Side-chain choices for a minibinder against a bacterial FeoA-like protein

The target is a bacterial FeoA-like domain protein, from a family associated with ferrous iron transport.

Target sequence: MKTLRDAKVGDTVTVVKLHGEGAVKRRIMDMGITKGVALHVRKVAPLGDPMELNVRGYELSVRKADAEMIEIA

The site centers on a target strand running from Tyr58 to Val62, with Glu52 and Lys43 on nearby strands. A helix contributes Arg27, Asp30 and Met31, while loops supply Arg63 and the stretch from Leu47 to Pro50. The binder is an 81-residue helical miniprotein that meets this surface with helices 1 and 3.

Starting binder sequence: SALAARAEEEMNRLQREYVRLVKDFHEGKKPAREVKRRFRAIIRALRRLGRLVKDNDDLSGFAASLAKIARAAIRKIEAAQ

Here is the predicted structure of the unmutated complex.
Amino acid sequence: MKTLRDAKVGDTVTVVKLHGEGAVKRRIMDMGITKGVALHVRKVAPLGDPMELNVRGYELSVRKADAEMIEIA
Amino acid sequence: SALAARAEEEMNRLQREYVRLVKDFHEGKKPAREVKRRFRAIIRALRRLGRLVKDNDDLSGFAASLAKIARAAIRKIEAAQ
């Protein structure tokens, strides 16, 4: 399973499926990350830092643990 | 720890507020002045939370990243004025 955590700077990926339990999944959806959405990976930081994305024209910070729950293609 | 759990929950709320404010601004539901003011409040809160959890790389990194993004959002709004 390929997830957003596996993506590299410069990638454009598409959300295939959200995993995780209710509160985690709801938080991810509230950020605008849902099935079929394009995510543009802007920054992948070293250990301890989140990933930075552009989603529908706005910047978003996604923690690596949450990125693991976002299946991509 | 209980402190880290509370800080994490608050950071998640602040991120949701940030996303909502971006949407409201793009949809014309809130004026630039109010959106910028609330972004500044979010940034202040994130700086405080980041200090509270400075020894937790994951959470302190998250706070710093979100504060940077909110600051950049303010600059974009100001440039469009």
């Amino acid at each position: 399973m390929k997830t957003l955590r596996d993506a590299k700077v410069g990638d454009t990926v598409t959300v295939v499926k959200l995993h995780g339990e209710g509160a985690v999944k709801r938080r991810i959806m509230d950020m605008g990350i849902t099935k079929g959405v394009a995510l543009h990976v802007r920054k992948v930081a070293p250990l301890g830092d989140p990933m930075e994305l552009n989603v529908r024209g706005y910047e978003l910070s996604v923690r690596k643990a949450d990125a693991e729950m976002i299946e991509i293609a | 720890s209980a402190l880290a759990a509370r800080a994490e929950e608050e950071m998640n709320r602040l991120q949701r507020e940030y996303v909502r404010l971006v949407k409201d601004f793009h949809e014309g539901k809130k004026p630039a002045r109010e959106v910028k003011r609330r972004f500044r409040a979010i940034i202040r809160a994130l700086r405080r939370l980041g200090r509270l959890v400075k020894d937790n790389d994951d959470l302190s990194g998250f706070a710093a990243s979100l504060a940077k993004i909110a600051r950049a959002a303010i600059r974009k709004i100001e440039a469009a004025q």

All structures and binding outcomes here are computed predictions, with no measurement behind them. Each variant is compared with the working design, meaning the best one up to that point.

1. Leu59→Ile, in binder helix 3, is expected to hurt badly. Leucine only grazes target Arg63, yet with isoleucine the calculation finds no reliable placement for the binder. So small a contact does not explain the result. Isoleucine branches next to the backbone and may disturb the helix or its packing within the binder.

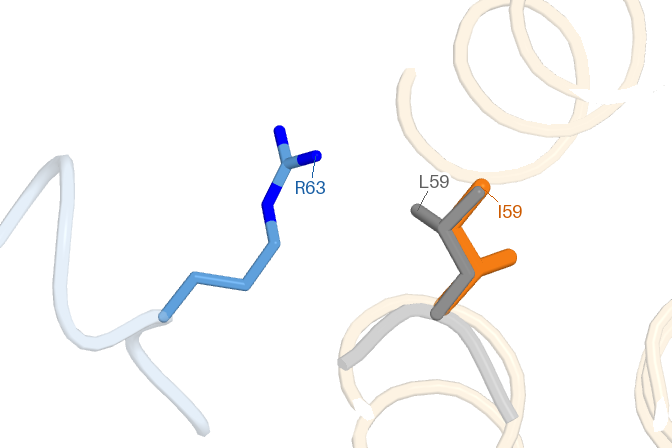
Leu59→Ile near target Arg63, with the old side chain gray, the new one orange and target residues blue. Dashes in these pictures mark polar contacts in a single prediction; the description keeps to bonds found in a majority of the models.

2. Ala72→Arg, further along helix 3, is strongly favored by the calculation. Alanine has no consistent contact with the target, whereas arginine reaches target Glu52 and Glu59 and forms salt bridges with both. That pairing apparently outweighs the nearby positive charge of target Arg42 and the loss of binder Lys68's bridge to Glu52. Arg72 joins the working design.

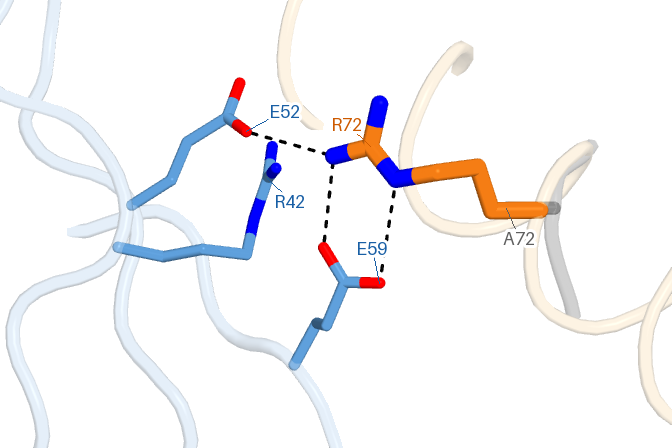
Ala72→Arg with target Arg42, Glu52 and Glu59.

3. Lys68→Arg, one turn earlier, leaves the prediction about level. Both side chains lie near the like charge of target Lys43. Arginine adds a salt bridge to target Glu52, and binder Lys76 gains one to target Glu59, but the extra pairs bring no clear advantage. The working design keeps lysine.

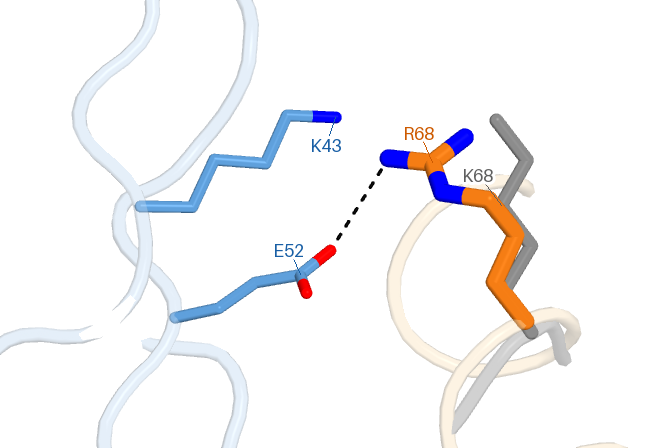
Lys68→Arg with target Lys43 and Glu52.

4. The calculation disfavors Arg72→Lys. Lysine holds the bridge to target Glu59 and avoids target Arg42, but lets go of Glu52. New bridges from binder Lys68 and Lys76 do not make up the difference. Arginine's broad guanidinium group probably spans the two carboxylates better than lysine's single amino group can.

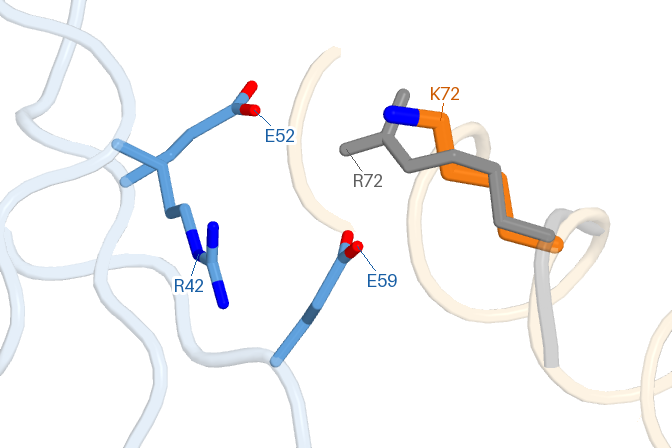
Arg72→Lys with target Arg42, Glu52 and Glu59.

5. Asp58→Glu, Ile69→Val and Arg72→Ala, made together in helix 3, are expected to hurt. Glu58 preserves the salt bridge to target Arg63. The shorter Val69 still touches target Glu59 and Leu60 but loses Glu52 and Ser61, and Ala72 gives up both glutamate bridges. Elsewhere, binder Lys68 regains target Glu52, while binder Val19 loses target Tyr58. Variant 2 makes the missing arginine a likely contributor, though this combination cannot separate the three effects.

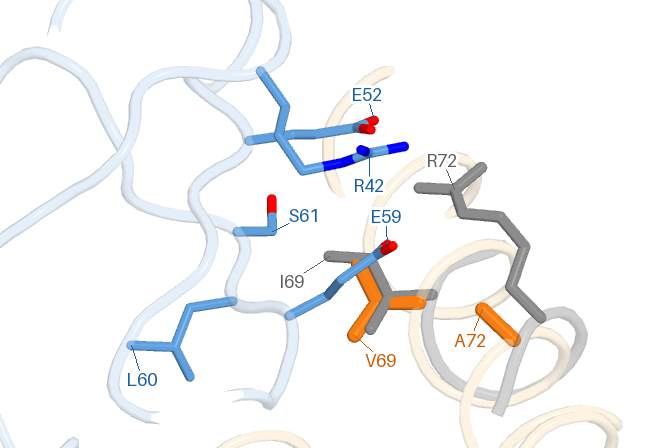
Ile69→Val and Arg72→Ala with target Arg42, Glu52, Glu59, Leu60 and Ser61.

6. Val19→Leu, in helix 1, is disfavored. Valine rests against target Tyr58, and leucine extends that contact to target Met31 and Leu60. Binder Gln15, however, loses its own contact with Met31. The larger side chain may crowd its neighbor, so touching more of the target need not mean fitting it better.

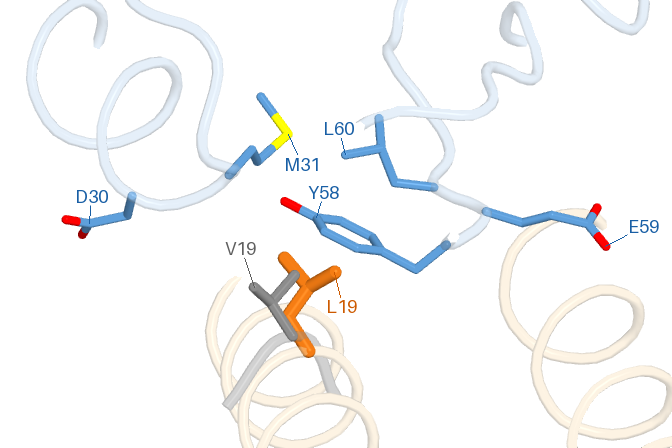
Val19→Leu with target Met31, Tyr58 and Leu60.

7. Lys23→Trp, another turn along helix 1, is expected to hurt. Lysine just brushes target Tyr58, while tryptophan lies against both Tyr58 and Arg56, and binder Gln15 picks up target Leu60. These added contacts offer no explanation for the poorer outcome.

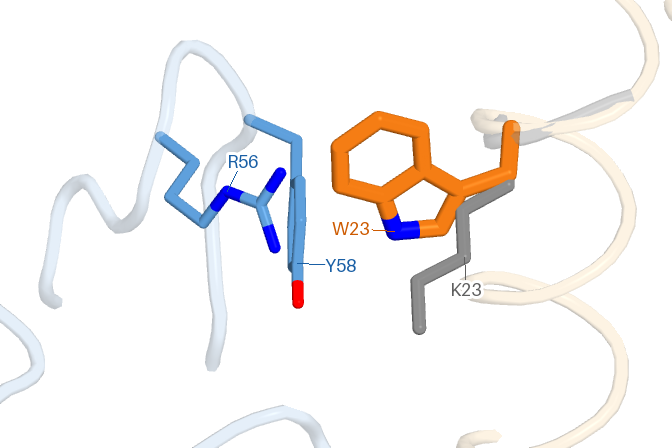
Lys23→Trp with target Arg56 and Tyr58.

8. Phe62→Ile, in helix 3, is heavily disfavored by the calculation. Phenylalanine sits against target Ser61 and Arg63; isoleucine keeps Arg63 but trades Ser61 for Pro50. Both side chains are hydrophobic, which suggests that shape matters here. A flat ring can cover the strand and lie along an arginine in a way that a branched aliphatic group cannot.

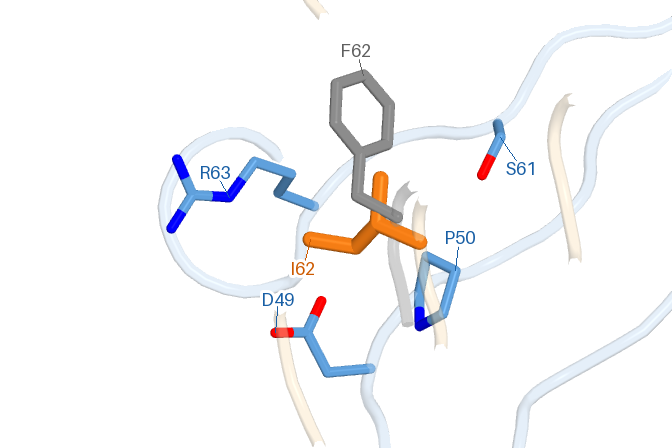
Phe62→Ile with target Asp49, Pro50, Ser61 and Arg63.

9. The replacement Ile69→Leu is expected to hurt. Leucine retains target Glu59, Leu60 and Ser61 but loses Glu52, and binder Ser65 also loses its hydrogen bond to that glutamate. Contacts gained by binder Lys23, Lys68 and Lys76 do not compensate. Valine lost Glu52 too, so isoleucine's combination of length and branching seems to suit this spot.

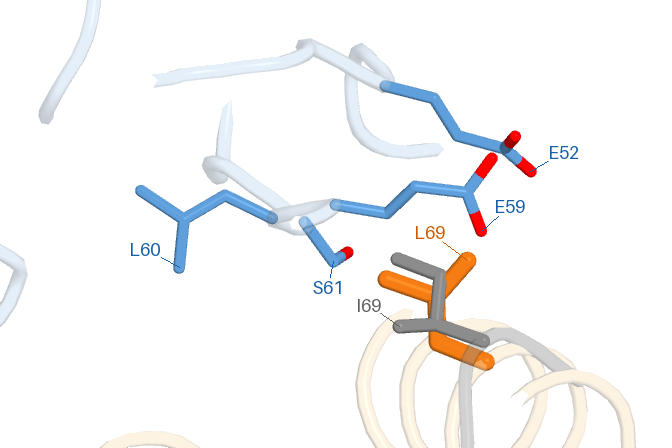
Ile69→Leu with target Glu52, Glu59, Leu60 and Ser61.

10. Met11→Glu, Phe39→Leu and Lys68→Arg, one in each helix, are favored as a set. Methionine has no stable target contact, while Glu11 forms a salt bridge with target Arg63. Position 39 makes no lasting contact in either form. Arg68 bridges to target Glu52, still close to Lys43. Binder Asn12 gains a hydrogen bond to Arg63 as binder Asp58 loses its bridge there, and binder Lys23 and Phe62 pick up target Tyr58 and Pro50, respectively. Since Lys68→Arg alone was neutral, Glu11 is a plausible contributor, but no variant isolates it. All three replacements enter the working design.

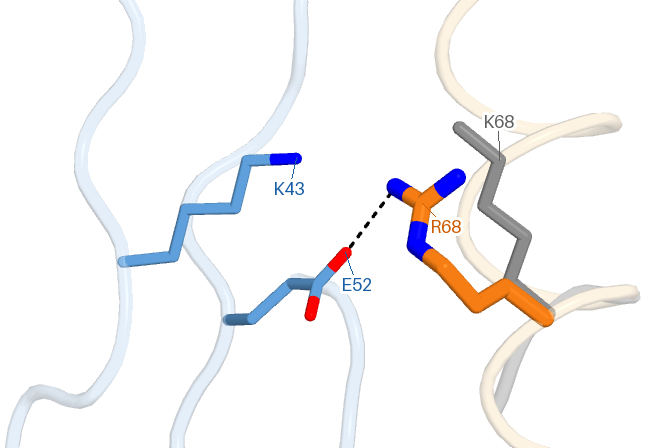
Lys68→Arg with target Lys43 and Glu52.

11. Phe62→Ser is expected to hurt a great deal. The ring now contacts target Pro50, Ser61 and Arg63, whereas serine reaches only Pro50 and Arg63. Such a small side chain probably leaves much of this patch uncovered.

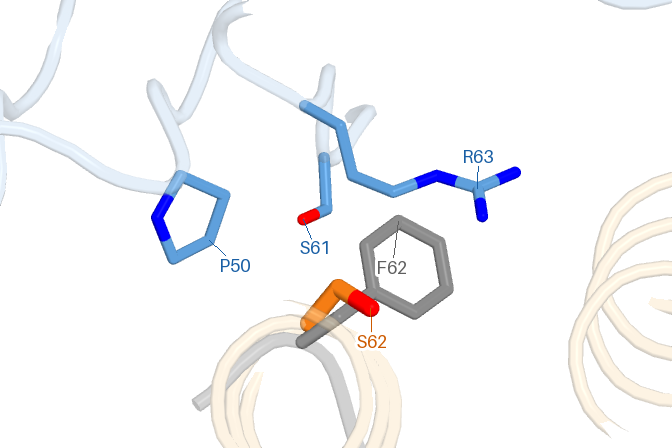
Phe62→Ser with target Pro50, Ser61 and Arg63.

12. The calculation strongly disfavors Phe62→Gln. Glutamine keeps target Pro50 and Arg63 and exchanges the packing against Ser61 for a hydrogen bond. A flexible polar chain appears to be a poor substitute for the aromatic surface, even when it finds a bonding partner.

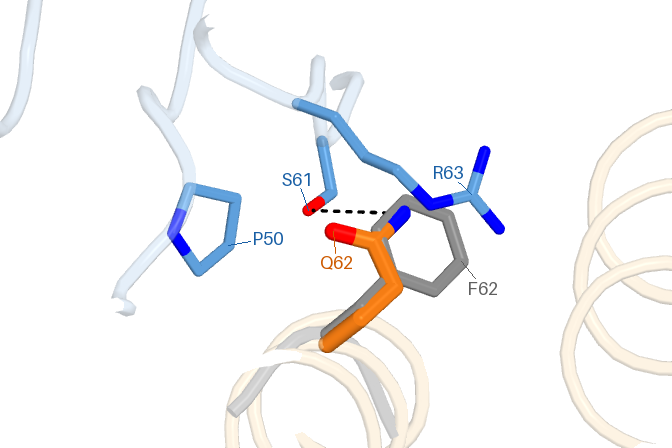
Phe62→Gln with target Pro50, Ser61 and Arg63.

13. Arg16→Leu, in helix 1, is expected to help. Arginine leans on target Asp30 without forming a salt bridge, while leucine touches both Asp30 and Met31. The likely benefit is that a charge doing little work gives way to hydrophobic contact with methionine. Farther away, binder Glu8 gains a backbone hydrogen bond to target Arg63, binder Asp57 meets target Leu47, and binder Asp58 bonds to the backbone of target Asp49. The contacts that binder Lys23 and Phe62 gained in variant 10 drop away. Leu16 is carried forward.

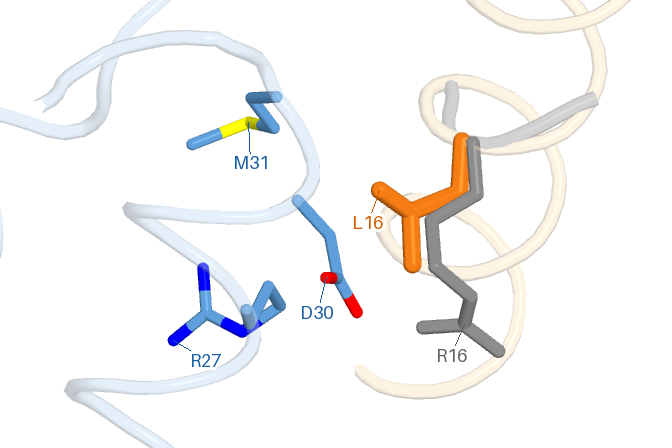
Arg16→Leu with target Arg27, Asp30 and Met31.

14. Phe62→Tyr makes little difference to the prediction. Tyrosine preserves the contacts with target Ser61 and Arg63, adds Val62, and hydrogen bonds to the Ser61 backbone. Set beside isoleucine, serine and glutamine, this supports the aromatic ring as the important feature, with the hydroxyl merely tolerated. Phenylalanine stays.

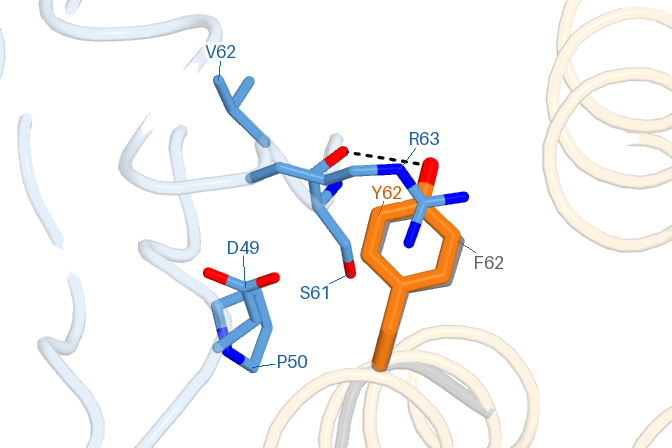
Phe62→Tyr with target Ser61, Val62 and Arg63.

15. Asp58→His, in helix 3, comes out roughly neutral. Aspartate touches target Asp49 and bonds to its backbone, at the price of bringing two negative charges together. Histidine removes that repulsion and also hydrogen bonds to Asp49, but the packing there is lost, as is binder Ser65's contact with target Pro50. These effects may cancel, and the working design is unchanged.

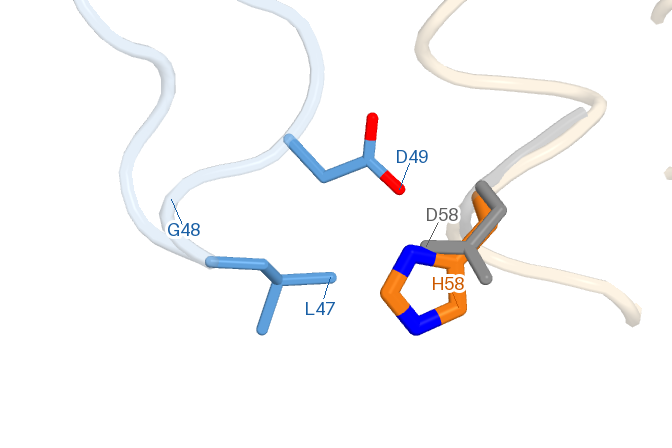
Asp58→His with target Leu47, Gly48 and Asp49.

16. Ser65→Arg, in the middle of helix 3, is disfavored by the calculation. Serine fits against target Pro50 and hydrogen bonds to Glu52 and Ser61. Arginine touches the latter two and forms a salt bridge with Glu52, but binder Arg68 loses its own bridge there, and binder Arg72 ends up near target Lys43. Another long cation probably competes for a glutamate that already has partners.

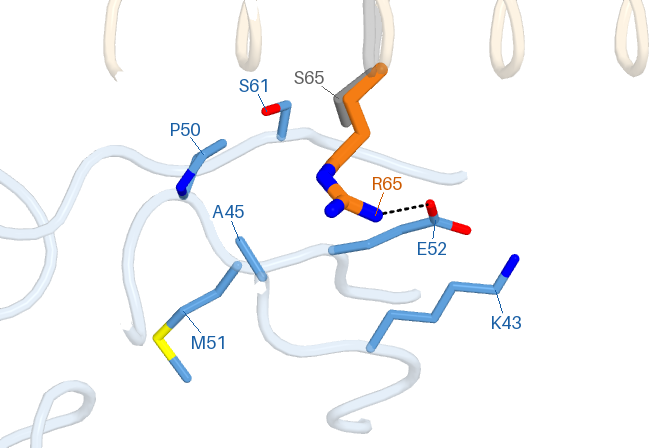
Ser65→Arg with target Lys43, Pro50, Glu52 and Ser61.

The best design overall is variant 13, which carries Met11→Glu, Arg16→Leu, Phe39→Leu, Lys68→Arg and Ala72→Arg. It is strongly favored over the start, and its interface is predicted with confidence.

Final binder sequence: SALAARAEEEENRLQLEYVRLVKDFHEGKKPAREVKRRLRAIIRALRRLGRLVKDNDDLSGFAASLARIARRAIRKIEAAQ

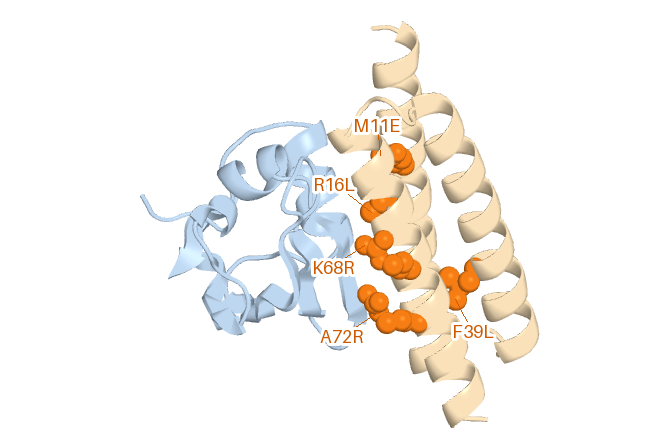
The final complex, with the target pale blue, the binder pale orange and side chains that differ from the start as orange spheres.

On binder helix 3, the predictions favor an aromatic ring at 62 against target Ser61 and Arg63, a small hydrogen-bonding serine at 65, isoleucine at 69 over the central strand, and arginine at 72 spanning target Glu52 and Glu59. Position 58 accepts aspartate or histidine, and 68 accepts lysine or arginine. On helix 1, they favor leucine at 16 beside target Met31 and compact valine at 19 against target Tyr58. In the best model, binder Gln15 and Tyr18 also hydrogen bond to the strand's backbone, while Glu8, Glu11 and Asn12 surround target Arg63, although none of these was varied alone.

The predictions argue most strongly against removing the ring at binder position 62 or putting isoleucine at 59. They also discourage shortening Arg72, reshaping Ile69, and adding bulk at 19, 23 or 65, even where the larger side chain makes new contacts.